# Fitting a nanobody to a fibronectin type III domain

The surface this nanobody covers is a short loop and the strands beside it, a mix of threonines, acidic side chains and small nonpolar patches. It belongs to a fibronectin type III domain-containing protein from Pseudarthrobacter sp. NBSH8.

Target sequence: MRVCQGPRGAVVKVQGKSLLASWTAPASDGGFPVTDYLIGTSTDGVNWRTFGDGVSTAPNTKITGLLGKTEYLVRIAAVSEPGTGAWLTTTATTK

Starting nanobody: QVQLVESGGGLVQPGRSLRLSCAASGYSIKNYAMAWYRQAPGKQRELVASILPSGTGGYADSVKGRFTISRDNGKNTVYLQMNSLKPEDTAVYYCNVPDKDYWGQGTQVTVSS

In silico complex, binder last:
Amino acid sequence: MRVCQGPRGAVVKVQGKSLLASWTAPASDGGFPVTDYLIGTSTDGVNWRTFGDGVSTAPNTKITGLLGKTEYLVRIAAVSEPGTGAWLTTTATTK
Amino acid sequence: QVQLVESGGGLVQPGRSLRLSCAASGYSIKNYAMAWYRQAPGKQRELVASILPSGTGGYADSVKGRFTISRDNGKNTVYLQMNSLKPEDTAVYYCNVPDKDYWGQGTQVTVSS
Repeated sequence: MRVCQGPRGAVVKVQGKSLLASWTAPASDGGFPVTDYLIGTSTDGVNWRTFGDGVSTAPNTKITGLLGKTEYLVRIAAVSEPGTGAWLTTTATTK
Repeated sequence: QVQLVESGGGLVQPGRSLRLSCAASGYSIKNYAMAWYRQAPGKQRELVASILPSGTGGYADSVKGRFTISRDNGKNTVYLQMNSLKPEDTAVYYCNVPDKDYWGQGTQVTVSS
């Protein structure tokens, strides 16, 4: 079974302690429709927290519950029936 | 145009040290996270260490306390200091820019008696 390819073209806009992330859907869903996106954050690039924004196929989210003035890695993966696809990673610093 | 060139690999005895370098060209690393991955034969590639633009480093549990990642933005270079090497550290080590999905060709590290 094939998982989705990674999302593309992530843009992160900083809104104080929140990050507005948007992206483009994967070029290939591996033959199964995308049913969700998983969003993760990390302050060290190794330890990741999953951001719970509910189940959504919208290619954007507002990431909340972050520390201010803190450097974050943000990663995004598409989810389909076979599982979680490849991660797209980017960085942003909260205010 | 963009190149990541790893160096510093080799054959060493257990307990010894190696220092890997990743020189970037055609791309400034100063505002981007950098990472080291490794892949042993027949295994999936695994994250070893990550360093954020600020210099904050993170490590896989298997290397914590033994490996140190660092960066020199002026030289456009990332380093991995590997101390107390073990046979299970044997792998090809790759430099990576996660934000852009750029990869080097890798450098072999072999730890054997």

Residues are numbered sequentially along each chain, not by an antibody scheme. The target's loop contributes T43, D44, G45 and V46, and its strands contribute S42, E71, L73 and the run T89, T90, T91.

Every structure and outcome here is computed, and none is measured. Each step makes one or two swaps in the nanobody and is compared with the working design, the best one so far.

## CDR2 and neighbouring CDR1

Step 1. The binder's P53, in CDR2, rests against the target's E71. What does P53->A do?

Prediction: The swap is tolerated, with about the same computed binding, and is not carried forward. Alanine has the backbone NH that proline lacks, and its backbone now hydrogen-bonds to E71. That bond may only offset the loss of the ring's packing and rigidity.

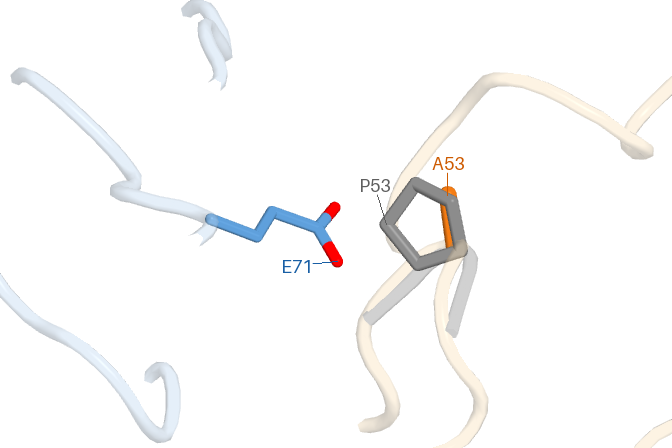
P53->A beside E71, with the old side chain gray, the new one orange and target residues blue. Only one of the repeated predictions is pictured each time, with dashes for its possible hydrogen bonds; some don't hold up in repeat predictions, and the text doesn't count them.

Step 2. A33, in CDR1, grazes the target's L73 and T91. How does A33->M fare?

Prediction: Computed binding goes down, and the model cannot place the binder with confidence. The gap here may be too shallow for methionine.

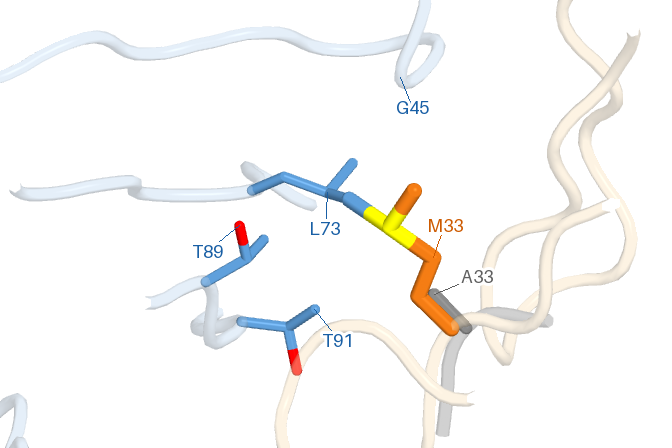
A33->M with the target's G45, L73, T89 and T91.

Step 3. P53 packs against the target's E71, while S54 hydrogen-bonds to it through both backbone and side chain. What follows from P53->H with S54->R?

Prediction: Predicted binding is weaker, with no reliable pose. Arginine could in principle pair with glutamate, but the added bulk may disrupt the close fit around E71. Neither swap can be blamed individually.

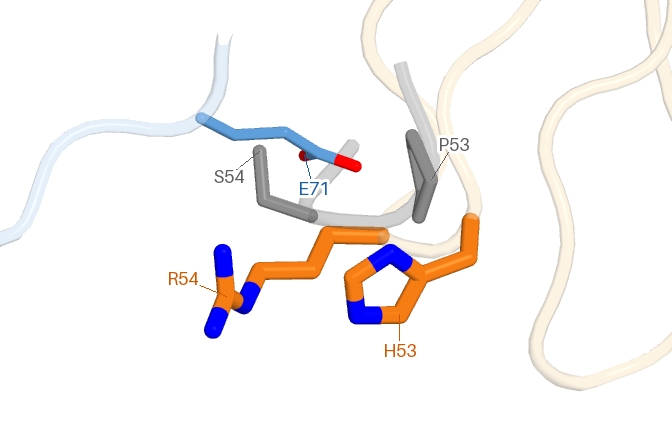
P53->H and S54->R near the target's E71.

Step 4. In CDR2, G57 skims the target's D44 and Y59 skims V46. What about G57->N with Y59->W?

Prediction: The pair is expected to reduce affinity, and the binding geometry becomes uncertain. Both residues grow, so crowding is possible, though such faint original contacts explain little.

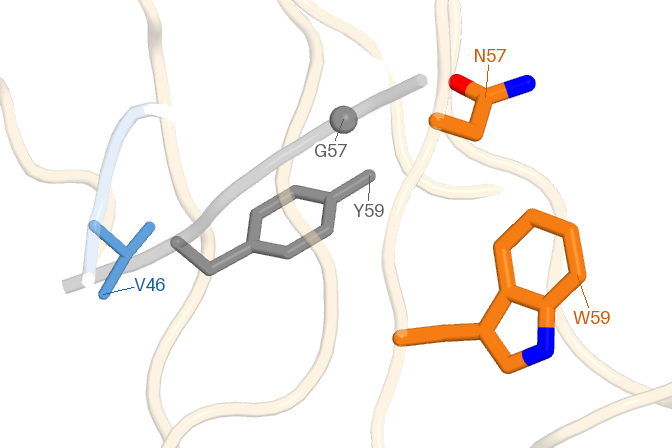
G57->N and Y59->W, with the target's V46.

## CDR3 at the threonine strand

Step 5. The binder's D99, in CDR3, lies against the target's T90 and hydrogen-bonds to it. What is the effect of D99->I?

Prediction: Predicted affinity decreases, and no convincing complex emerges. Isoleucine's side chain cannot hydrogen-bond, which probably matters on a strand lined with hydroxyls.

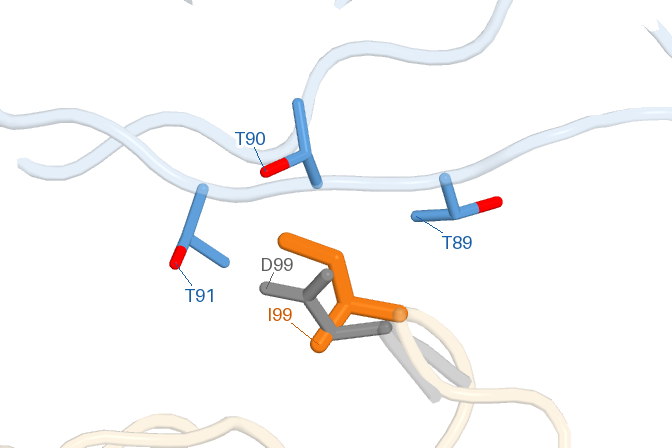
D99->I laid onto the earlier design's pose, beside the target's T89, T90 and T91.

Step 6. Leucine is closer to aspartate in shape. How does D99->L do at the same contact with T90?

Prediction: This swap is also predicted to be damaging, and the pose is again doubtful. Two differently branched hydrocarbons give the same result, suggesting that the missing polar group matters more than shape.

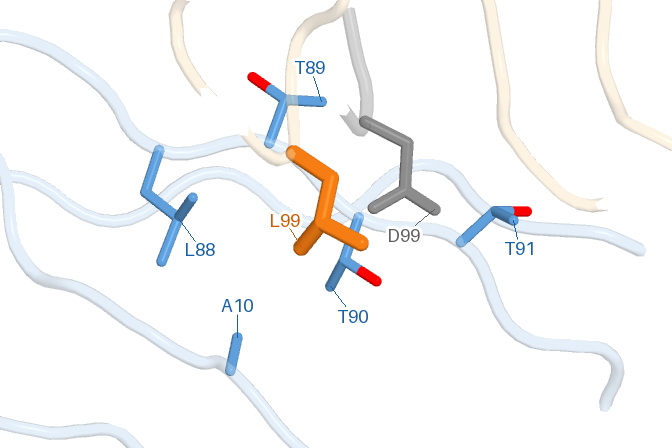
D99->L with the target's A10, L88 and T89 to T91.

## Along CDR2 and across to CDR3

Step 7. L52, in CDR2, nestles among the target's D44, E71 and L73, and G57 lightly brushes D44. What comes of L52->V with G57->I?

Prediction: Computed binding drops, without a dependable pose. Valine may be too short to bridge loop and strand, or isoleucine may strain the backbone where glycine sat.

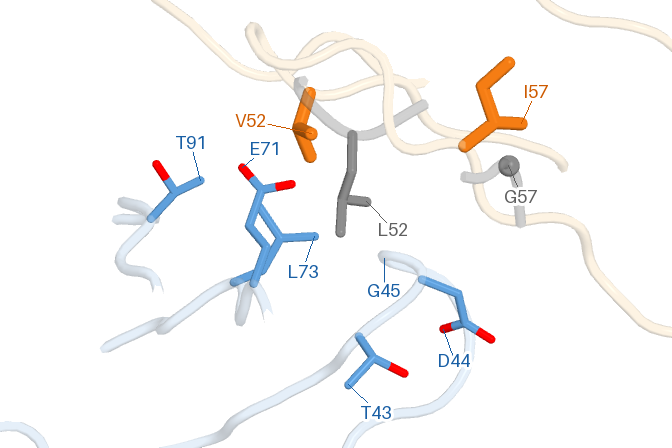
L52->V and G57->I with the target's T43 to G45, E71, L73 and T91.

Step 8. Back where P53 meets the target's E71, what does P53->L bring?

Prediction: It is expected to reduce affinity, and the binder's placement is unresolved. Since alanine is tolerated here, leucine's bulk is a likelier cause than the loss of proline.

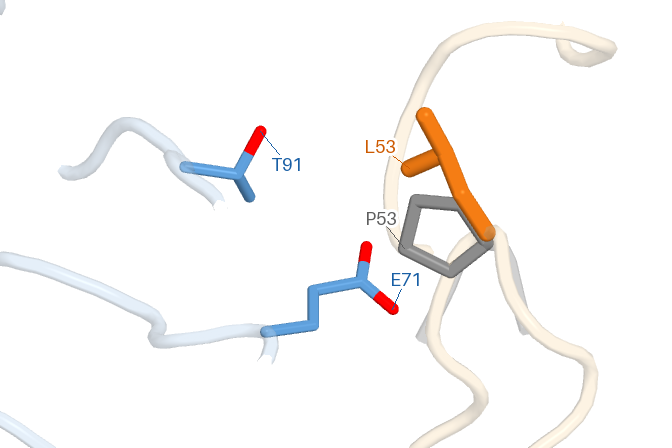
P53->L near the target's E71 and T91.

Step 9. S54 makes two hydrogen bonds to the target's E71. How does S54->D turn out?

Prediction: Predicted binding weakens, and the model settles on no clear arrangement. Aspartate removes a hydroxyl donor and brings a negative charge close to another, both plausible costs.

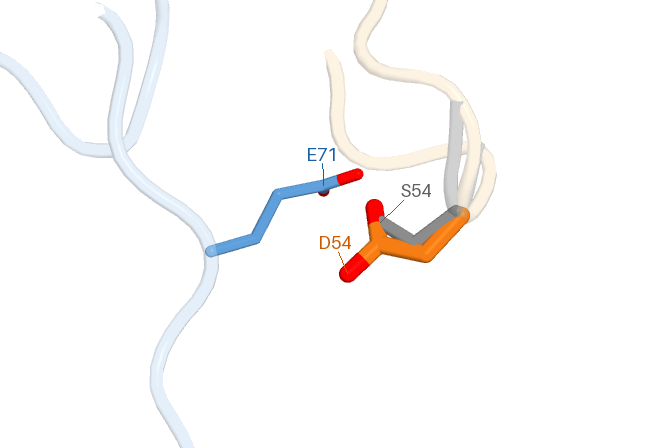
S54->D laid onto the earlier design's pose, next to the target's E71.

Step 10. T56, in CDR2, just reaches the target's T43, and P98, in CDR3, leans on T89. What happens with T56->I and P98->S?

Prediction: Predicted affinity decreases, with no trustworthy pose. Losing proline could loosen CDR3 and its packing on T89, but the swap at 56 may contribute too.

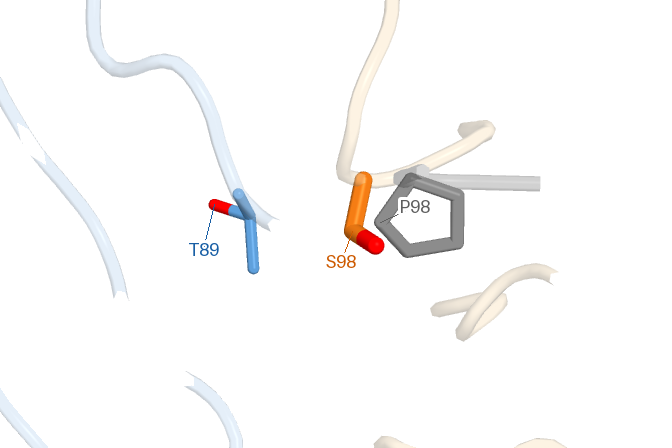
P98->S beside the target's T89.

Step 11. S50, in CDR2, sits against the target's G45, and Y59 grazes V46. The nearby D44 is acidic. What do S50->K and Y59->K do together?

Prediction: The pair is predicted to be damaging and leaves the docking uncertain. Glycine lets the binder approach closely, so lysine may not fit at 50, though its effect cannot be separated from the other swap.

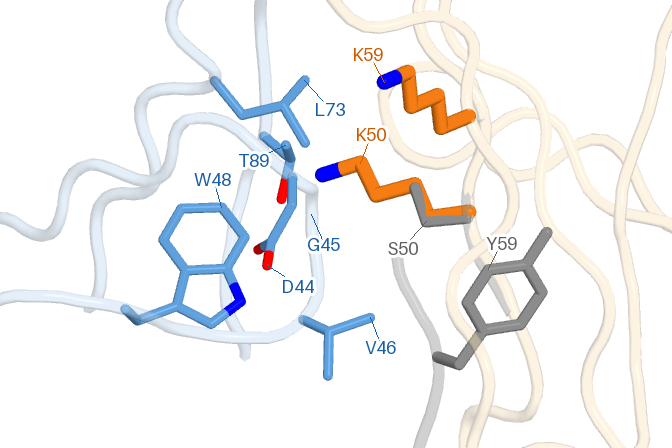
S50->K and Y59->K laid onto the earlier design's pose, with the target's D44 to V46, W48, L73 and T89.

## The rim

Step 12. G57 has only a glancing contact with the target's D44. What does G57->K do alone?

Prediction: Computed binding goes down, and no well-defined pose appears. Every variant replacing this glycine has lost ground, perhaps because CDR2 needs its backbone freedom.

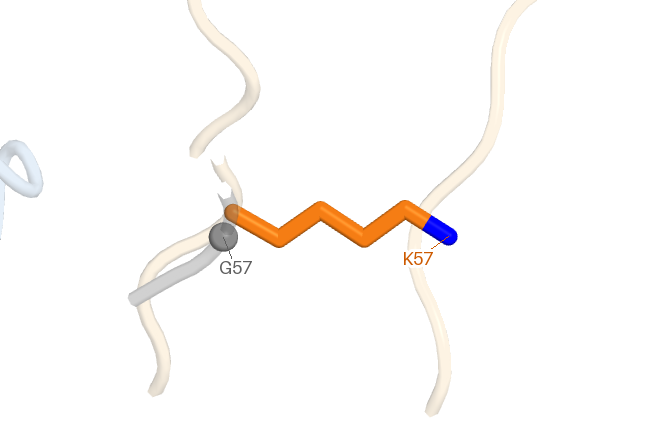
G57->K, with no target residue close enough to be drawn.

Step 13. N31, in CDR1, is only just in touch with the target's T91. How does N31->E fare?

Prediction: Predicted binding is weaker, and the pose is in doubt. So marginal a contact does not explain the loss.

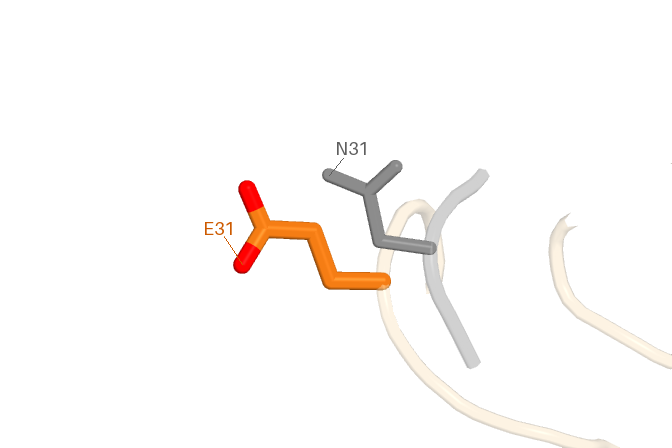
N31->E, with no target residue near enough to show.

## The middle of the patch and the threonine strand

Step 14. L52 fills the space between the target's D44, E71 and L73. What is the result of L52->F?

Prediction: The swap is expected to reduce affinity, with no credible placement. A rigid aromatic ring may be too broad for a hollow that accommodates leucine.

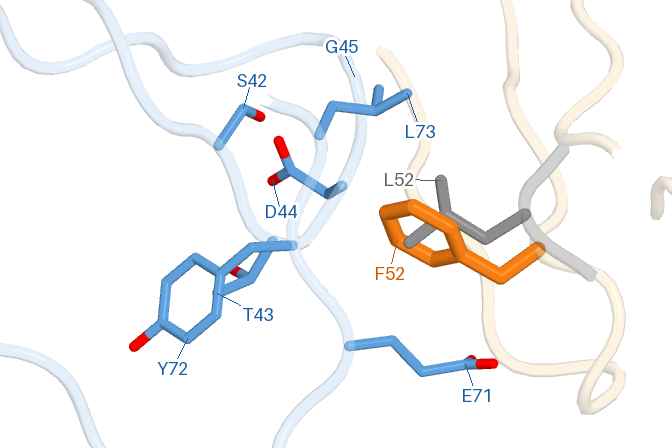
L52->F among the target's S42 to G45 and E71 to L73.

Step 15. S50 lies against the target's G45. What does S50->A change?

Prediction: Predicted affinity increases, and this becomes the working design. A50 still packs against G45. Elsewhere, the binder's A33 settles onto L73, and its G58 forms a backbone-to-backbone hydrogen bond with D44. Removing a hydroxyl that may be buried without a partner could let the surfaces seat more closely.

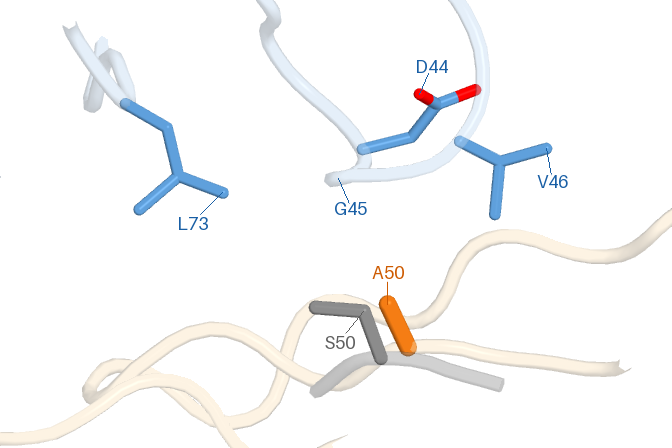
S50->A with the target's D44, G45, V46 and L73.

Step 16. In the new working design, D99 packs against the target's T89. What does D99->E do?

Prediction: Computed binding goes up, and the swap is kept. E99 lies along T89 and T90 and hydrogen-bonds to both the backbone and the side chain of T91. The binder's P53 also gains contact with T91, while the bond between G58 and D44 is lost. The extra methylene probably brings the carboxylate within reach of partners that isoleucine and leucine cannot use.

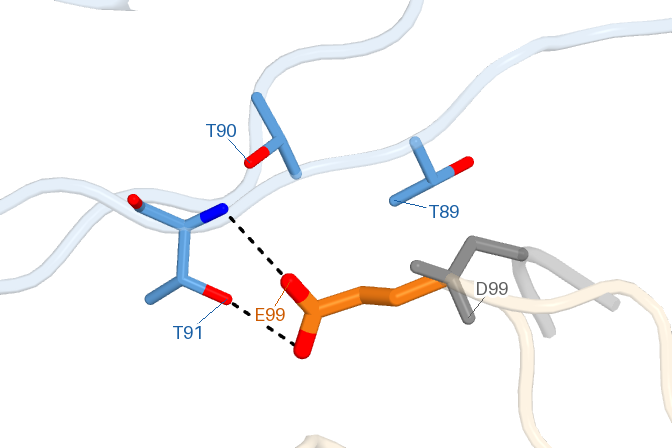
D99->E along the target's T89, T90 and T91.

## CDR2 and CDR1 revisited

Step 17. P53 now rests on the target's T91, and Y59 still skims V46. What about P53->A with Y59->V?

Prediction: The pair is predicted to be advantageous, and both swaps join the working design. The backbone of A53 hydrogen-bonds to E71, V59 remains marginal at V46, and E99 adds packing against T91. P53->A alone was neutral in the starting design, so the gain could come from V59, from the changed surroundings or from the combination.

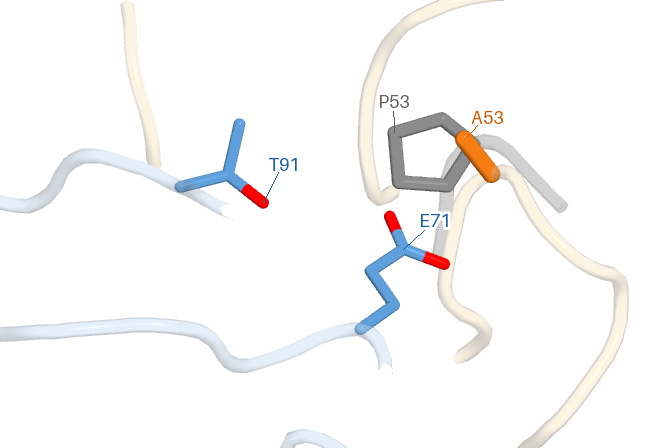
P53->A with the target's E71 and T91.

Step 18. N31 now has no lasting contact with the target. What follows from N31->D?

Prediction: Computed binding is essentially unchanged, and the working design keeps N31. D31 makes no persistent contact either. Glutamate's earlier cost may reflect its length or the different design it was tried in.

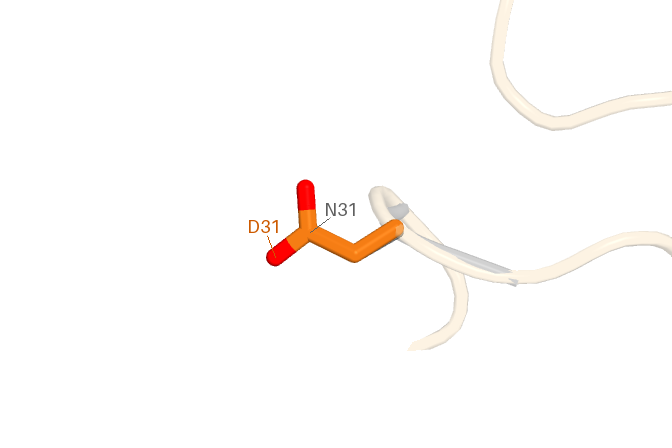
N31->D, with no target residue close enough to appear.

Step 19. A33 packs against the target's L73, and S54 holds E71 with two hydrogen bonds. What do A33->G and S54->A do together?

Prediction: Predicted binding is far weaker, no confident placement survives, and the pair is discarded. One swap removes the methyl group on L73 and the other the hydroxyl bonded to E71. Either loss, or both, could account for the large drop.

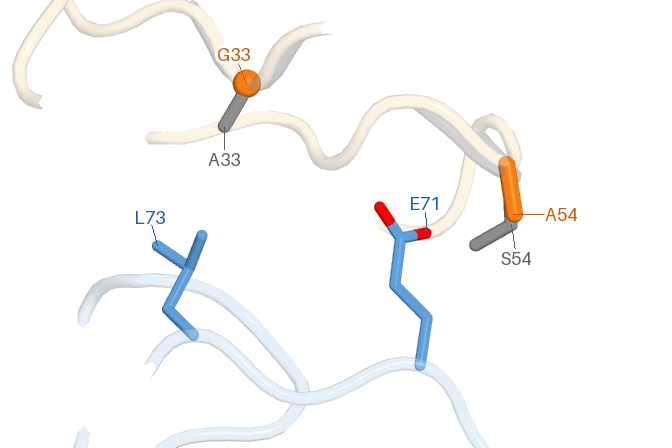
A33->G and S54->A laid onto the earlier design's pose, with the target's E71 and L73.

## The whole interface

The best design is the one from step 17, carrying S50->A, P53->A, Y59->V and D99->E. Its predicted binding is far stronger than that of the starting nanobody, and its modelled interface is moderately confident.

Final nanobody: QVQLVESGGGLVQPGRSLRLSCAASGYSIKNYAMAWYRQAPGKQRELVAAILASGTGGVADSVKGRFTISRDNGKNTVYLQMNSLKPEDTAVYYCNVPEKDYWGQGTQVTVSS

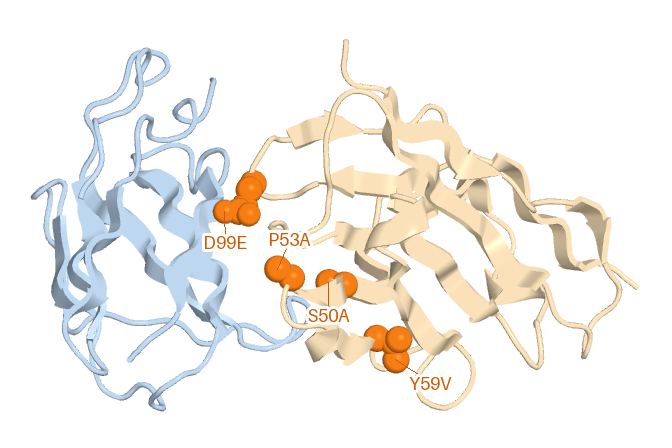
The final complex, with the target pale blue, the binder pale orange and the side chains that differ from the start as orange spheres.

## What this target wants from a binder

The predictions favor a close-fitting nonpolar centre. The binder's A50 sits against the target's G45, A33 against L73, and L52 spans T43, D44, E71 and L73. Framework L47 covers V46, although no swap tests it.

They also favor two polar anchors. The target's E71 takes hydrogen bonds from the backbone of A53 and from the backbone and hydroxyl of S54. The threonine strand suits glutamate at 99, which packs along all three threonines and bonds to the backbone of T91, with P98 beside it on T89.

The swaps to avoid, by these predictions, are bulky residues at 33, 52 or 53, an acid at 54, hydrocarbons like leucine or isoleucine at 99, and replacement of G57. Trimming A33 and S54 together is especially costly. No variant that adds lysine or arginine improves computed binding, despite the target's acidic residues, so fit and well-placed hydrogen bonds appear to count for more than opposite charge.